# Nanobody recognition of a carboxypeptidase regulatory-like domain

The target is a carboxypeptidase regulatory-like domain-containing protein from Blastopirellula.

Target sequence: MIYYRFCCIAVLFLTLGCDPAASPNSATVSGVVTLNGASLNSGRIYFNVDNGSAVRSAEIQVDGSYQVVDVPAGVAGVAIMVPPAPSMPSNDPTAPAVAISNVTPVSIPKKYEKVETSKLTYEIVPGEQTRDIHLQ

Starting nanobody, numbered sequentially along the chain: QVQLQESGGGLVQPGGSLRLSCAASGLIFFIYEMSWYRQAPGKERELVATTGPFGGGTQYADSVKGRFTISRDNAKNTVSLQMNSLKPEDTAVYYCNLEGYLDGREKNYWGQGTQVTVSS

A model of the two together, with the target as the first chain:
């Protein structure tokens, strides 16, 4: 297999700012995660890849968008974790005020938290691709 | 094209053992839940054993716990059911089932079944 389609410029220029050459079997996956049509606003998306031997993950942004880099091509199982909102400020007058996030996390069904139960499985091809994830 | 081929059924005496095998082609095995079902004459089909996708755990019907063992070999695309201490009540047609999801589509595959008969 010849890699110079993906790597030739990096070798020729020897620069600190050169992007790493993508593996011919790797992908960048982007998209938006929704629940019942509404975008999530926090959490983390996990891609279980390489027949379960590797995990790639990314933060879910406040607009529901995500981008996962260096995903091996092949079939991936997906799980999503949304941590609970930070604790409410204490009524204890000696406790310091806790900054409250300006977003309320969108709660998702527990089945999406594990690849074994999520039913979110996708074929990932090399290169850039968009994969919107619609939870219900 | 996905195809399931079951084997290993037959006639056996009470207390005996059989090993059923189901070979699959045309898919990546790791992502599927794999199950054995059985159907005795005049009865509804029942789940016997299941093994989860992505290295998930196993579950067994109460009537077979301790006697039957499900196993999968993802490299060979096979699922097996080791059946020990067989009883006449285990007489049925046994079906291999693979269930999963890919690109938003449910995938559900059944074998044609293999007869197991336990009789003296």
């Amino acid at each position: 297999m010849i890699y110079y389609r993906f790597c030739c410029i990096a070798v020729l220029f020897l620069t600190l700012g050169c992007d790493p050459a993508a593996s011919p079997n790797s992908a960048t996956v982007s998209g938006v995660v929704t629940l019942n049509g509404a975008s999530l606003n926090s959490g983390r998306i996990y891609f279980n890849v390489d027949n379960g031997s590797a995990v790639r993950s990314a933060e879910i942004q406040v607009d529901g968008s995500y981008q996962v880099v260096d995903v091996p091509a092949g079939v991936a199982g997906v799980a999503i974790m949304v941590p609970p909102a930070p604790s409410m400020p204490s009524n204890d007058p000696t406790a310091p005020a806790v900054a409250i996030s300006n977003v309320t996390p969108v709660s998702i069904p527990k089945k999406y938290e594990k690849v074994e139960t999520s039913k979110l499985t996708y074929e990932i091809v090399p290169g850039e691709q968009t994969r919107d994830i619609h939870l219900q | 094209q996905v195809q399931l081929q079951e084997s290993g059924g037959g006639l056996v005496q009470p207390g005996g053992s059989l090993r059923l095998s189901c070979a699959a082609s045309g898919l990546i095995f790791f992502i599927y839940e794999m199950s054995w079902y059985r159907q005795a004459p005049g009865k509804e089909r029942e789940l016997v054993a299941t093994t989860g996708p992505f290295g998930g755990g196993t579950q067994y019907a109460d009537s077979v716990k301790g006697r039957f063992t499900i196993s999968r070999d993802n490299a060979k695309n096979t699922v097996s059911l080791q059946m020990n201490s067989l009883k006449p009540e285990d007489t049925a047609v046994y079906y291999c089932n693979l269930e999963g999801y890919l690109d938003g589509r449910e995938k559900n595959y059944w074998g044609q079944g293999t007869q197991v008969t336990v009789s003296s």

Every structure described here, and every gain, loss or lack of change in binding, is computed rather than measured.

1. The first variant carries M34A in CDR1 and G55N in CDR2, where neither original residue steadily touches the target. In a word, the prediction is better, and this variant becomes the incumbent. Ala34 makes no steady contact, Asn55 grazes target Asn51, and binder Phe30 shifts from target Gly52 to Asp50. These small changes do not clearly explain the gain or assign it to either mutation.

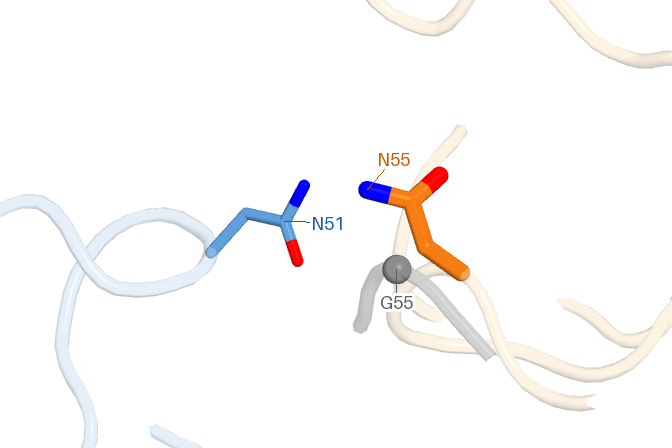
G55N beside target Asn51, with the old side chain gray, the new one orange and target residues blue. The close-ups each come from a single predicted structure, whose polar contacts are dashed; a bond that most other predictions lack is treated as absent in the text.

2. F54E and Y101I replace two aromatics: Phe54 in CDR2 rests on target Gly77, Val115 and Glu116, and Tyr101 in CDR3 lies against target Lys119. The variant shows far poorer predicted binding. No reliable pose emerges. Glutamate would bring negative charge to a partly nonpolar patch beside Glu116, while isoleucine offers lysine no ring to lie along.

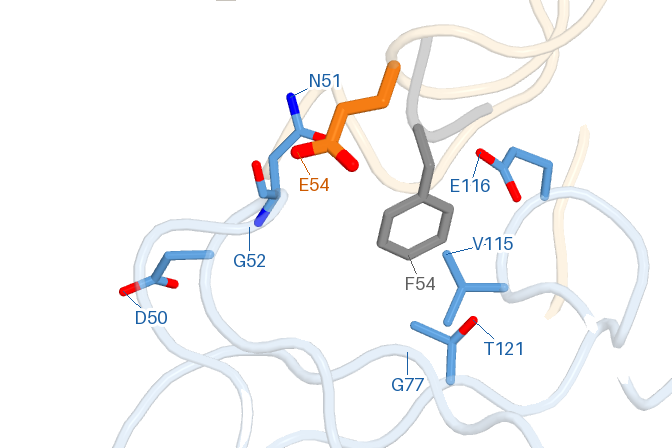
F54E laid onto the earlier design's pose, near target Gly77, Val115 and Glu116.

3. F54G and Y101K alter the same residues, which cover target Val115 and Lys119 respectively. Modelling suggests that the pair severely hinders recognition. The binder again lacks a dependable placement. Glycine probably leaves the Val115 patch bare, and the new lysine may be repelled by Lys119.

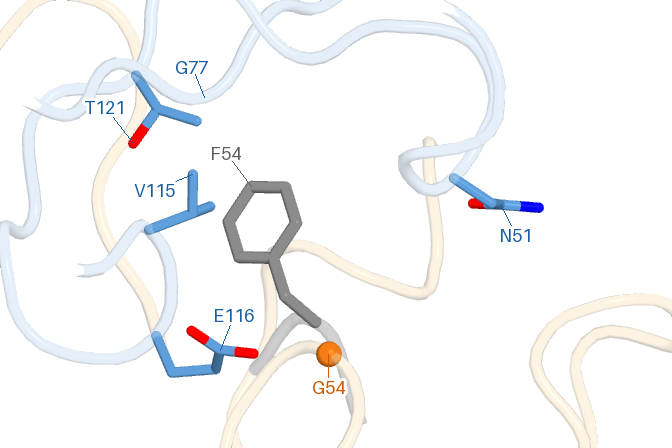
F54G near target Gly77, Val115 and Glu116.

4. P53N and N55S change CDR2, where Pro53 sits against target Glu116 and Asn55 brushes target Asn51. At first reading, the prediction is much weaker binding. Both new residues only skim Glu116. Proline may supply both a contact surface and a backbone restraint that asparagine lacks, although N55S could share the cost.

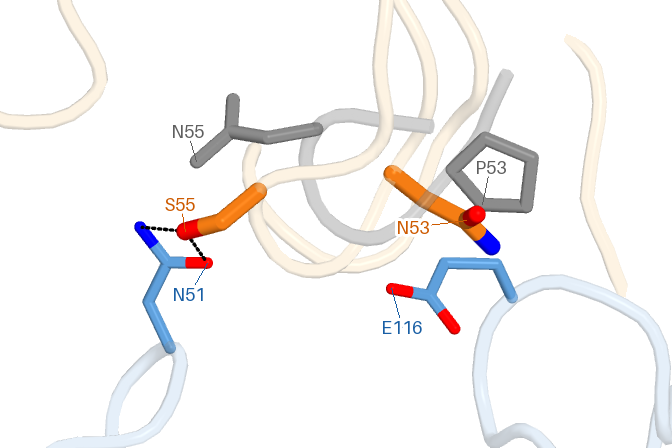
P53N and N55S near target Asn51 and Glu116.

5. F54I accompanies N55S, exchanging the ring on target Gly77, Val115 and Glu116 and the amide near Asn51. The computed verdict, in brief, is far worse. Ile54 retains Val115 and Glu116 but misses Gly77, and Ser55 has no steady partner. Binder Phe30 slips from target Asp50 back to Gly52, while binder Leu102 gains target Val75. Branching close to the backbone may suit position 54 poorly, but the serine is also a candidate, being common to this variant and the previous one.

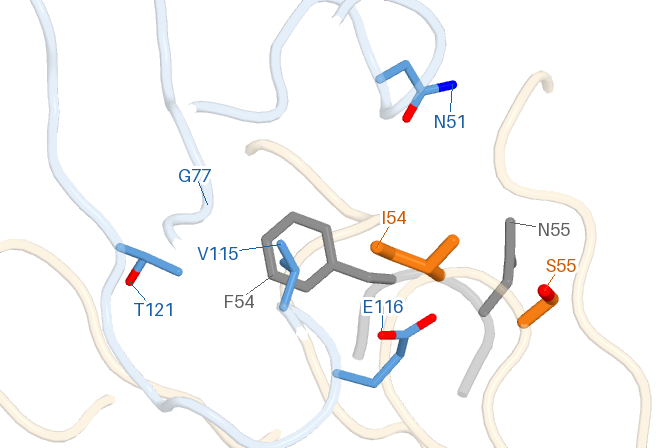
F54I and N55S near target Asn51, Gly77, Val115 and Glu116.

6. F30S and P53S replace the CDR1 ring lying on target Asp50, Asn51 and Val75, and the proline against Glu116. This variant shows greatly reduced binding in the calculation. Ser30 touches and hydrogen-bonds to Asn51, and Ser53 bonds to the Glu116 backbone. The new bonds apparently fail to repay the lost packing, perhaps because serine hydrogen-bonds to water just as readily.

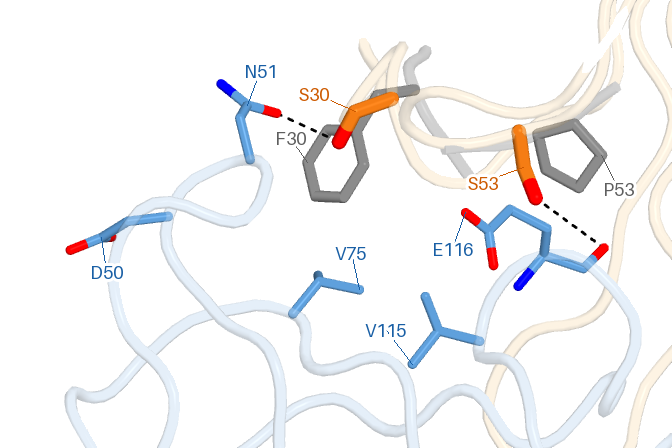
F30S and P53S near target Asp50, Asn51, Val75 and Glu116.

7. Y101F and L102Q act on CDR3, where Tyr101 meets target Lys119 and Leu102 lies on target Thr121 and Tyr122. The model indicates that they strongly impair recognition. It settles on no convincing complex. Phenylalanine keeps the ring but loses the hydroxyl, which bonds to Lys119 in the starting design, and glutamine makes a hydrophobic contact polar. Either could be responsible.

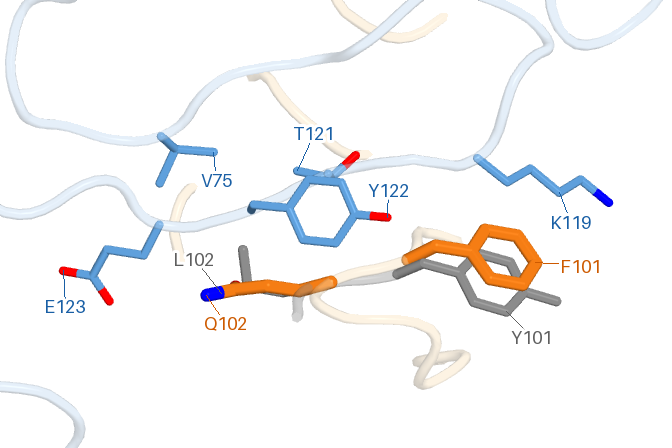
Y101F and L102Q near target Lys119, Thr121 and Tyr122.

8. N55L and G56H enlarge CDR2 residues that lightly touch target Asn51 and Glu116 respectively. On a brief assessment, predicted binding suffers badly. The pose is uncertain, and such faint original contacts explain little. Asparagine and glycine tolerate backbone angles that most residues resist, so the loop's shape may be disturbed.

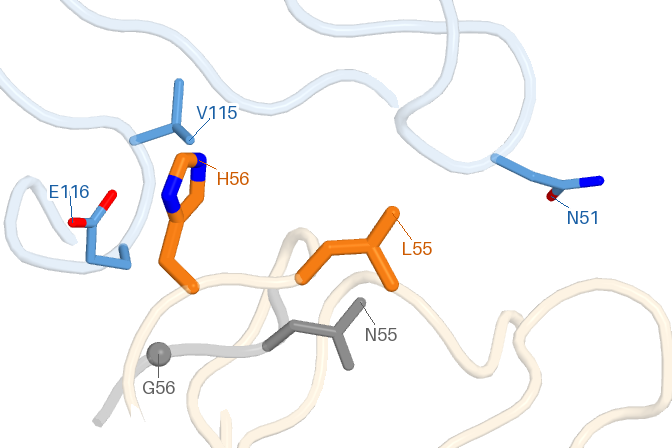
N55L and G56H near target Asn51, Val115 and Glu116.

9. F30H and L102W replace the ring on target Asp50, Asn51 and Val75 and the leucine on Thr121 and Tyr122. Put shortly, the prediction is much worse. No trustworthy arrangement is found. Histidine is smaller and more polar than phenylalanine, and tryptophan may crowd CDR3 against the target strand.

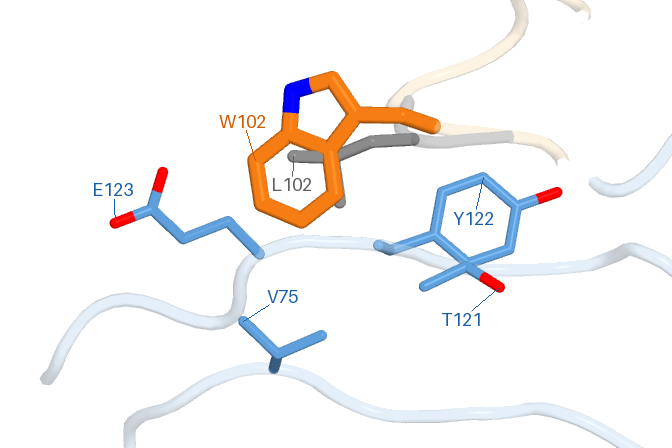
L102W near target Val75, Thr121 and Tyr122.

10. F54L alters the contact with target Gly77, Val115 and Glu116, and D103G removes a CDR3 carboxylate. Asp103 forms a salt bridge with target Arg131 and hydrogen-bonds to the backbones of Thr121 and Glu123, despite the latter's like charge. The variant shows far weaker modelled binding. Gly103 keeps only the backbone bond to Thr121, and Leu54 trades Gly77 for Gly52. Binder Phe30 leaves target Asp50 for Asn48 and Gly52, while framework Asn74 gains a backbone hydrogen bond with target Asn51. The lost salt bridge is a plausible cause, though not isolated.

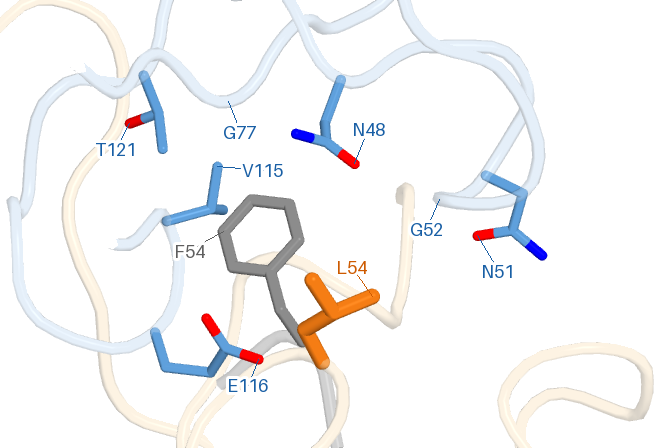
F54L near target Gly52, Gly77, Val115 and Glu116.

11. I28T and F30W modify CDR1, where both residues touch target Val75 and Phe30 also covers Asp50 and Asn51. The model suggests that the pair enhances recognition, and both mutations enter the incumbent. Thr28 keeps Val75. Trp30 gives up Val75 but extends across Val49, Asp50 and Asn51, and binder Leu102 picks up Val75. The broader ring may cover this edge of the site better, although the threonine could also contribute.

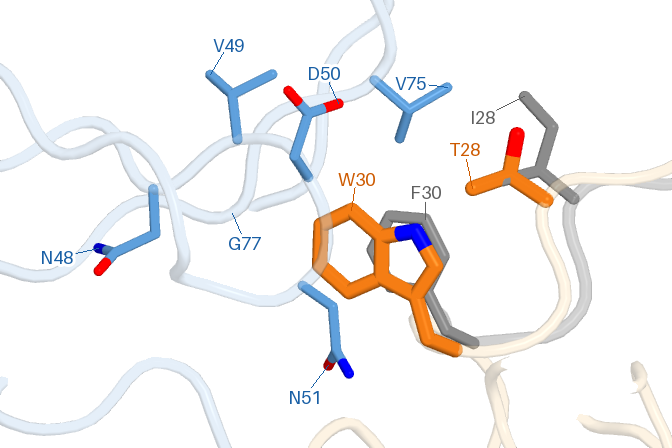
I28T and F30W near target Val49, Asp50, Asn51 and Val75.

12. F54W and G56H add bulk where Phe54 covers target Gly77, Val115 and Glu116 and Gly56 skims Glu116. A first look at the prediction shows binding greatly diminished. Trp54 keeps the old partners and adds Asn48, Asn51 and Gly52, His56 presses on Glu116, and binder Trp30 loses target Val49. More contact is evidently no guarantee: the tryptophans may compete for space, or the loop may need its glycine.

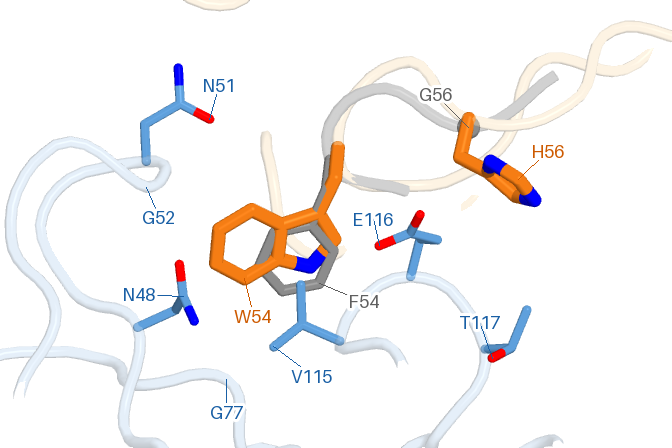
F54W and G56H near target Asn48, Asn51, Gly77, Val115 and Glu116.

13. F54V shrinks the residue over target Gly77, Val115 and Glu116, while D103R reverses the charge paired with target Arg131. The computed result, in two words, is far worse. The binder cannot be placed with confidence. Arginine would face a like charge in Arg131, and valine probably covers too little of the patch.

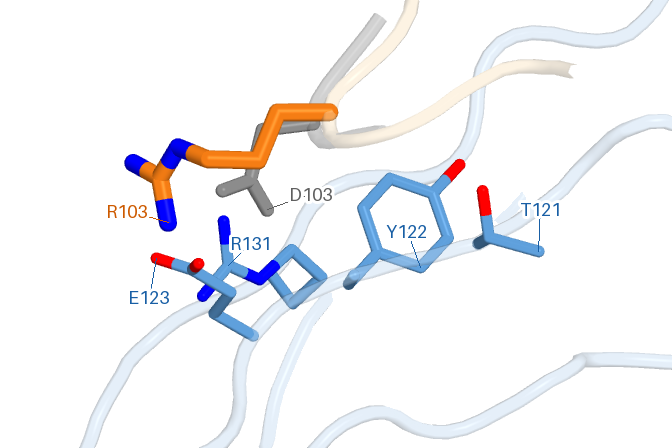
D103R near target Thr121, Glu123 and Arg131.

14. T28P and F54L change the residue on target Val75 and the ring on Gly77, Val115 and Glu116. The variant shows essentially unchanged predicted binding, and the incumbent stands. Pro28 keeps Val75, Leu54 keeps Val115 and Glu116 without Gly77, and binder Trp30 loses target Val49 and Asp50. Unless the proline masks a loss, leucine is an adequate substitute here, which points toward D103G as the main liability in variant 10.

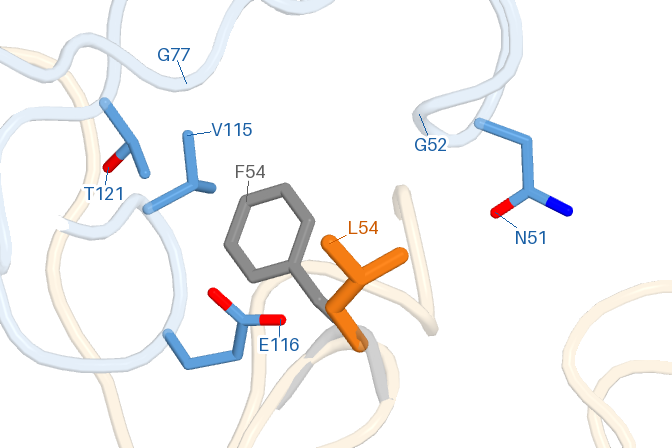
F54L near target Gly77, Val115 and Glu116.

15. W30Q and G56R replace the indole spanning target Val49, Asp50 and Asn51 and the glycine near Glu116. The calculation suggests that recognition is severely hindered. No credible pose results. Although arginine could in principle pair with Glu116, losing the broad ring or the glycine's backbone freedom may outweigh that attraction.

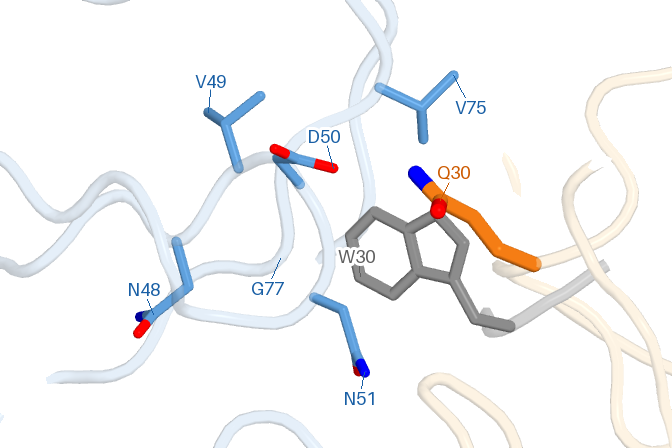
W30Q near target Val49, Asp50, Asn51 and Val75.

16. W30Y exchanges the ring on target Val49, Asp50 and Asn51, while K107Y replaces a CDR3 lysine with no steady target contact. On inspection, the pair seems to help predicted binding, and this variant becomes the incumbent. Tyr30 lies on Asp50 and Asn51 and hydrogen-bonds to the backbones of Asp50 and Val75. Binder Leu102 releases Val75, and Tyr107 has no steady partner. Combining a ring with a hydroxyl probably suits this polar edge, though an indirect effect of K107Y cannot be excluded.

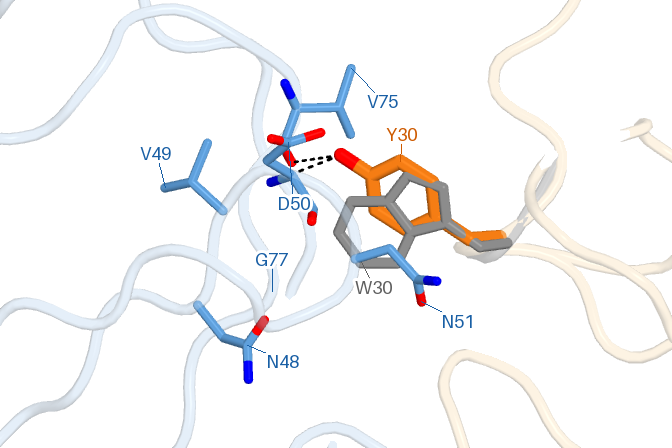
W30Y near target Asp50, Asn51 and Val75.

17. Y101L and D103V replace the tyrosine that meets target Lys119 and hydrogen-bonds to Thr121 through a backbone contact, and the aspartate that engages Thr121, Glu123 and Arg131. In short, the prediction is far worse. The pose is unresolved. Aliphatic side chains can supply neither an aromatic face for Lys119 nor a countercharge for Arg131, which likely loosens CDR3.

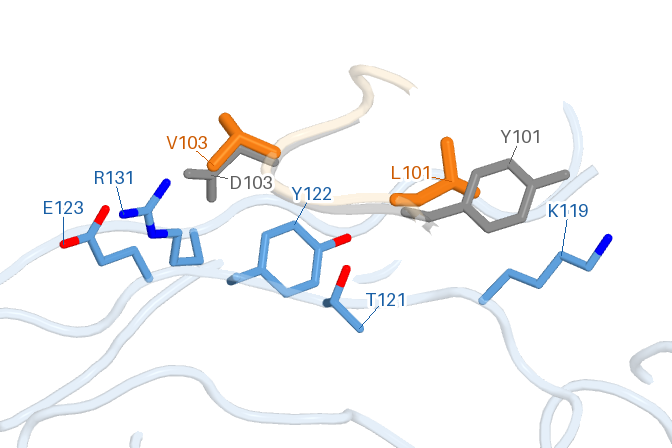
Y101L and D103V near target Lys119, Thr121, Glu123 and Arg131.

The best design is variant 16, which carries I28T, F30Y, M34A, G55N and K107Y. It has a confidently modelled interface and is predicted to bind far better than the starting nanobody.

Final sequence: QVQLQESGGGLVQPGGSLRLSCAASGLTFYIYEASWYRQAPGKERELVATTGPFNGGTQYADSVKGRFTISRDNAKNTVSLQMNSLKPEDTAVYYCNLEGYLDGREYNYWGQGTQVTVSS

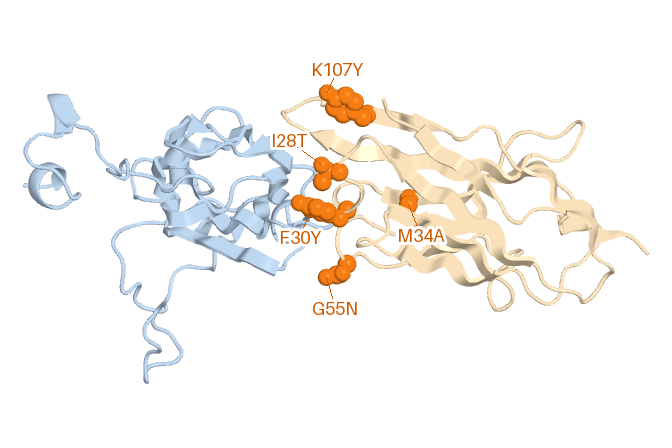
The final complex, with the target pale blue, the binder pale orange and side chains that differ from the start as orange spheres.

Against this target, the predictions favor a large aromatic at binder position 30, with tyrosine reaching the backbones of target Asp50 and Val75. Binder Thr28 and Ile31 cover Val75, with position 28 apparently tolerant, and framework Asn74 bonds to target Asn51. In CDR2 they favor Pro53 against target Glu116, then phenylalanine or possibly leucine at 54 over target Val115, followed by Asn55 and Gly56. In CDR3 they favor Tyr101 on target Lys119, Leu102 on Thr121 and Tyr122, and Asp103, whose backbone pairs with Thr121 while its charge meets Arg131.

The predictions disfavor smaller polar residues at 30, charged, tiny, β-branched or oversized residues at 54, bulk at 56, and replacement of Pro53 or residues 101 to 103. Because every mutation is tested alongside another, these preferences remain inferences from pairs.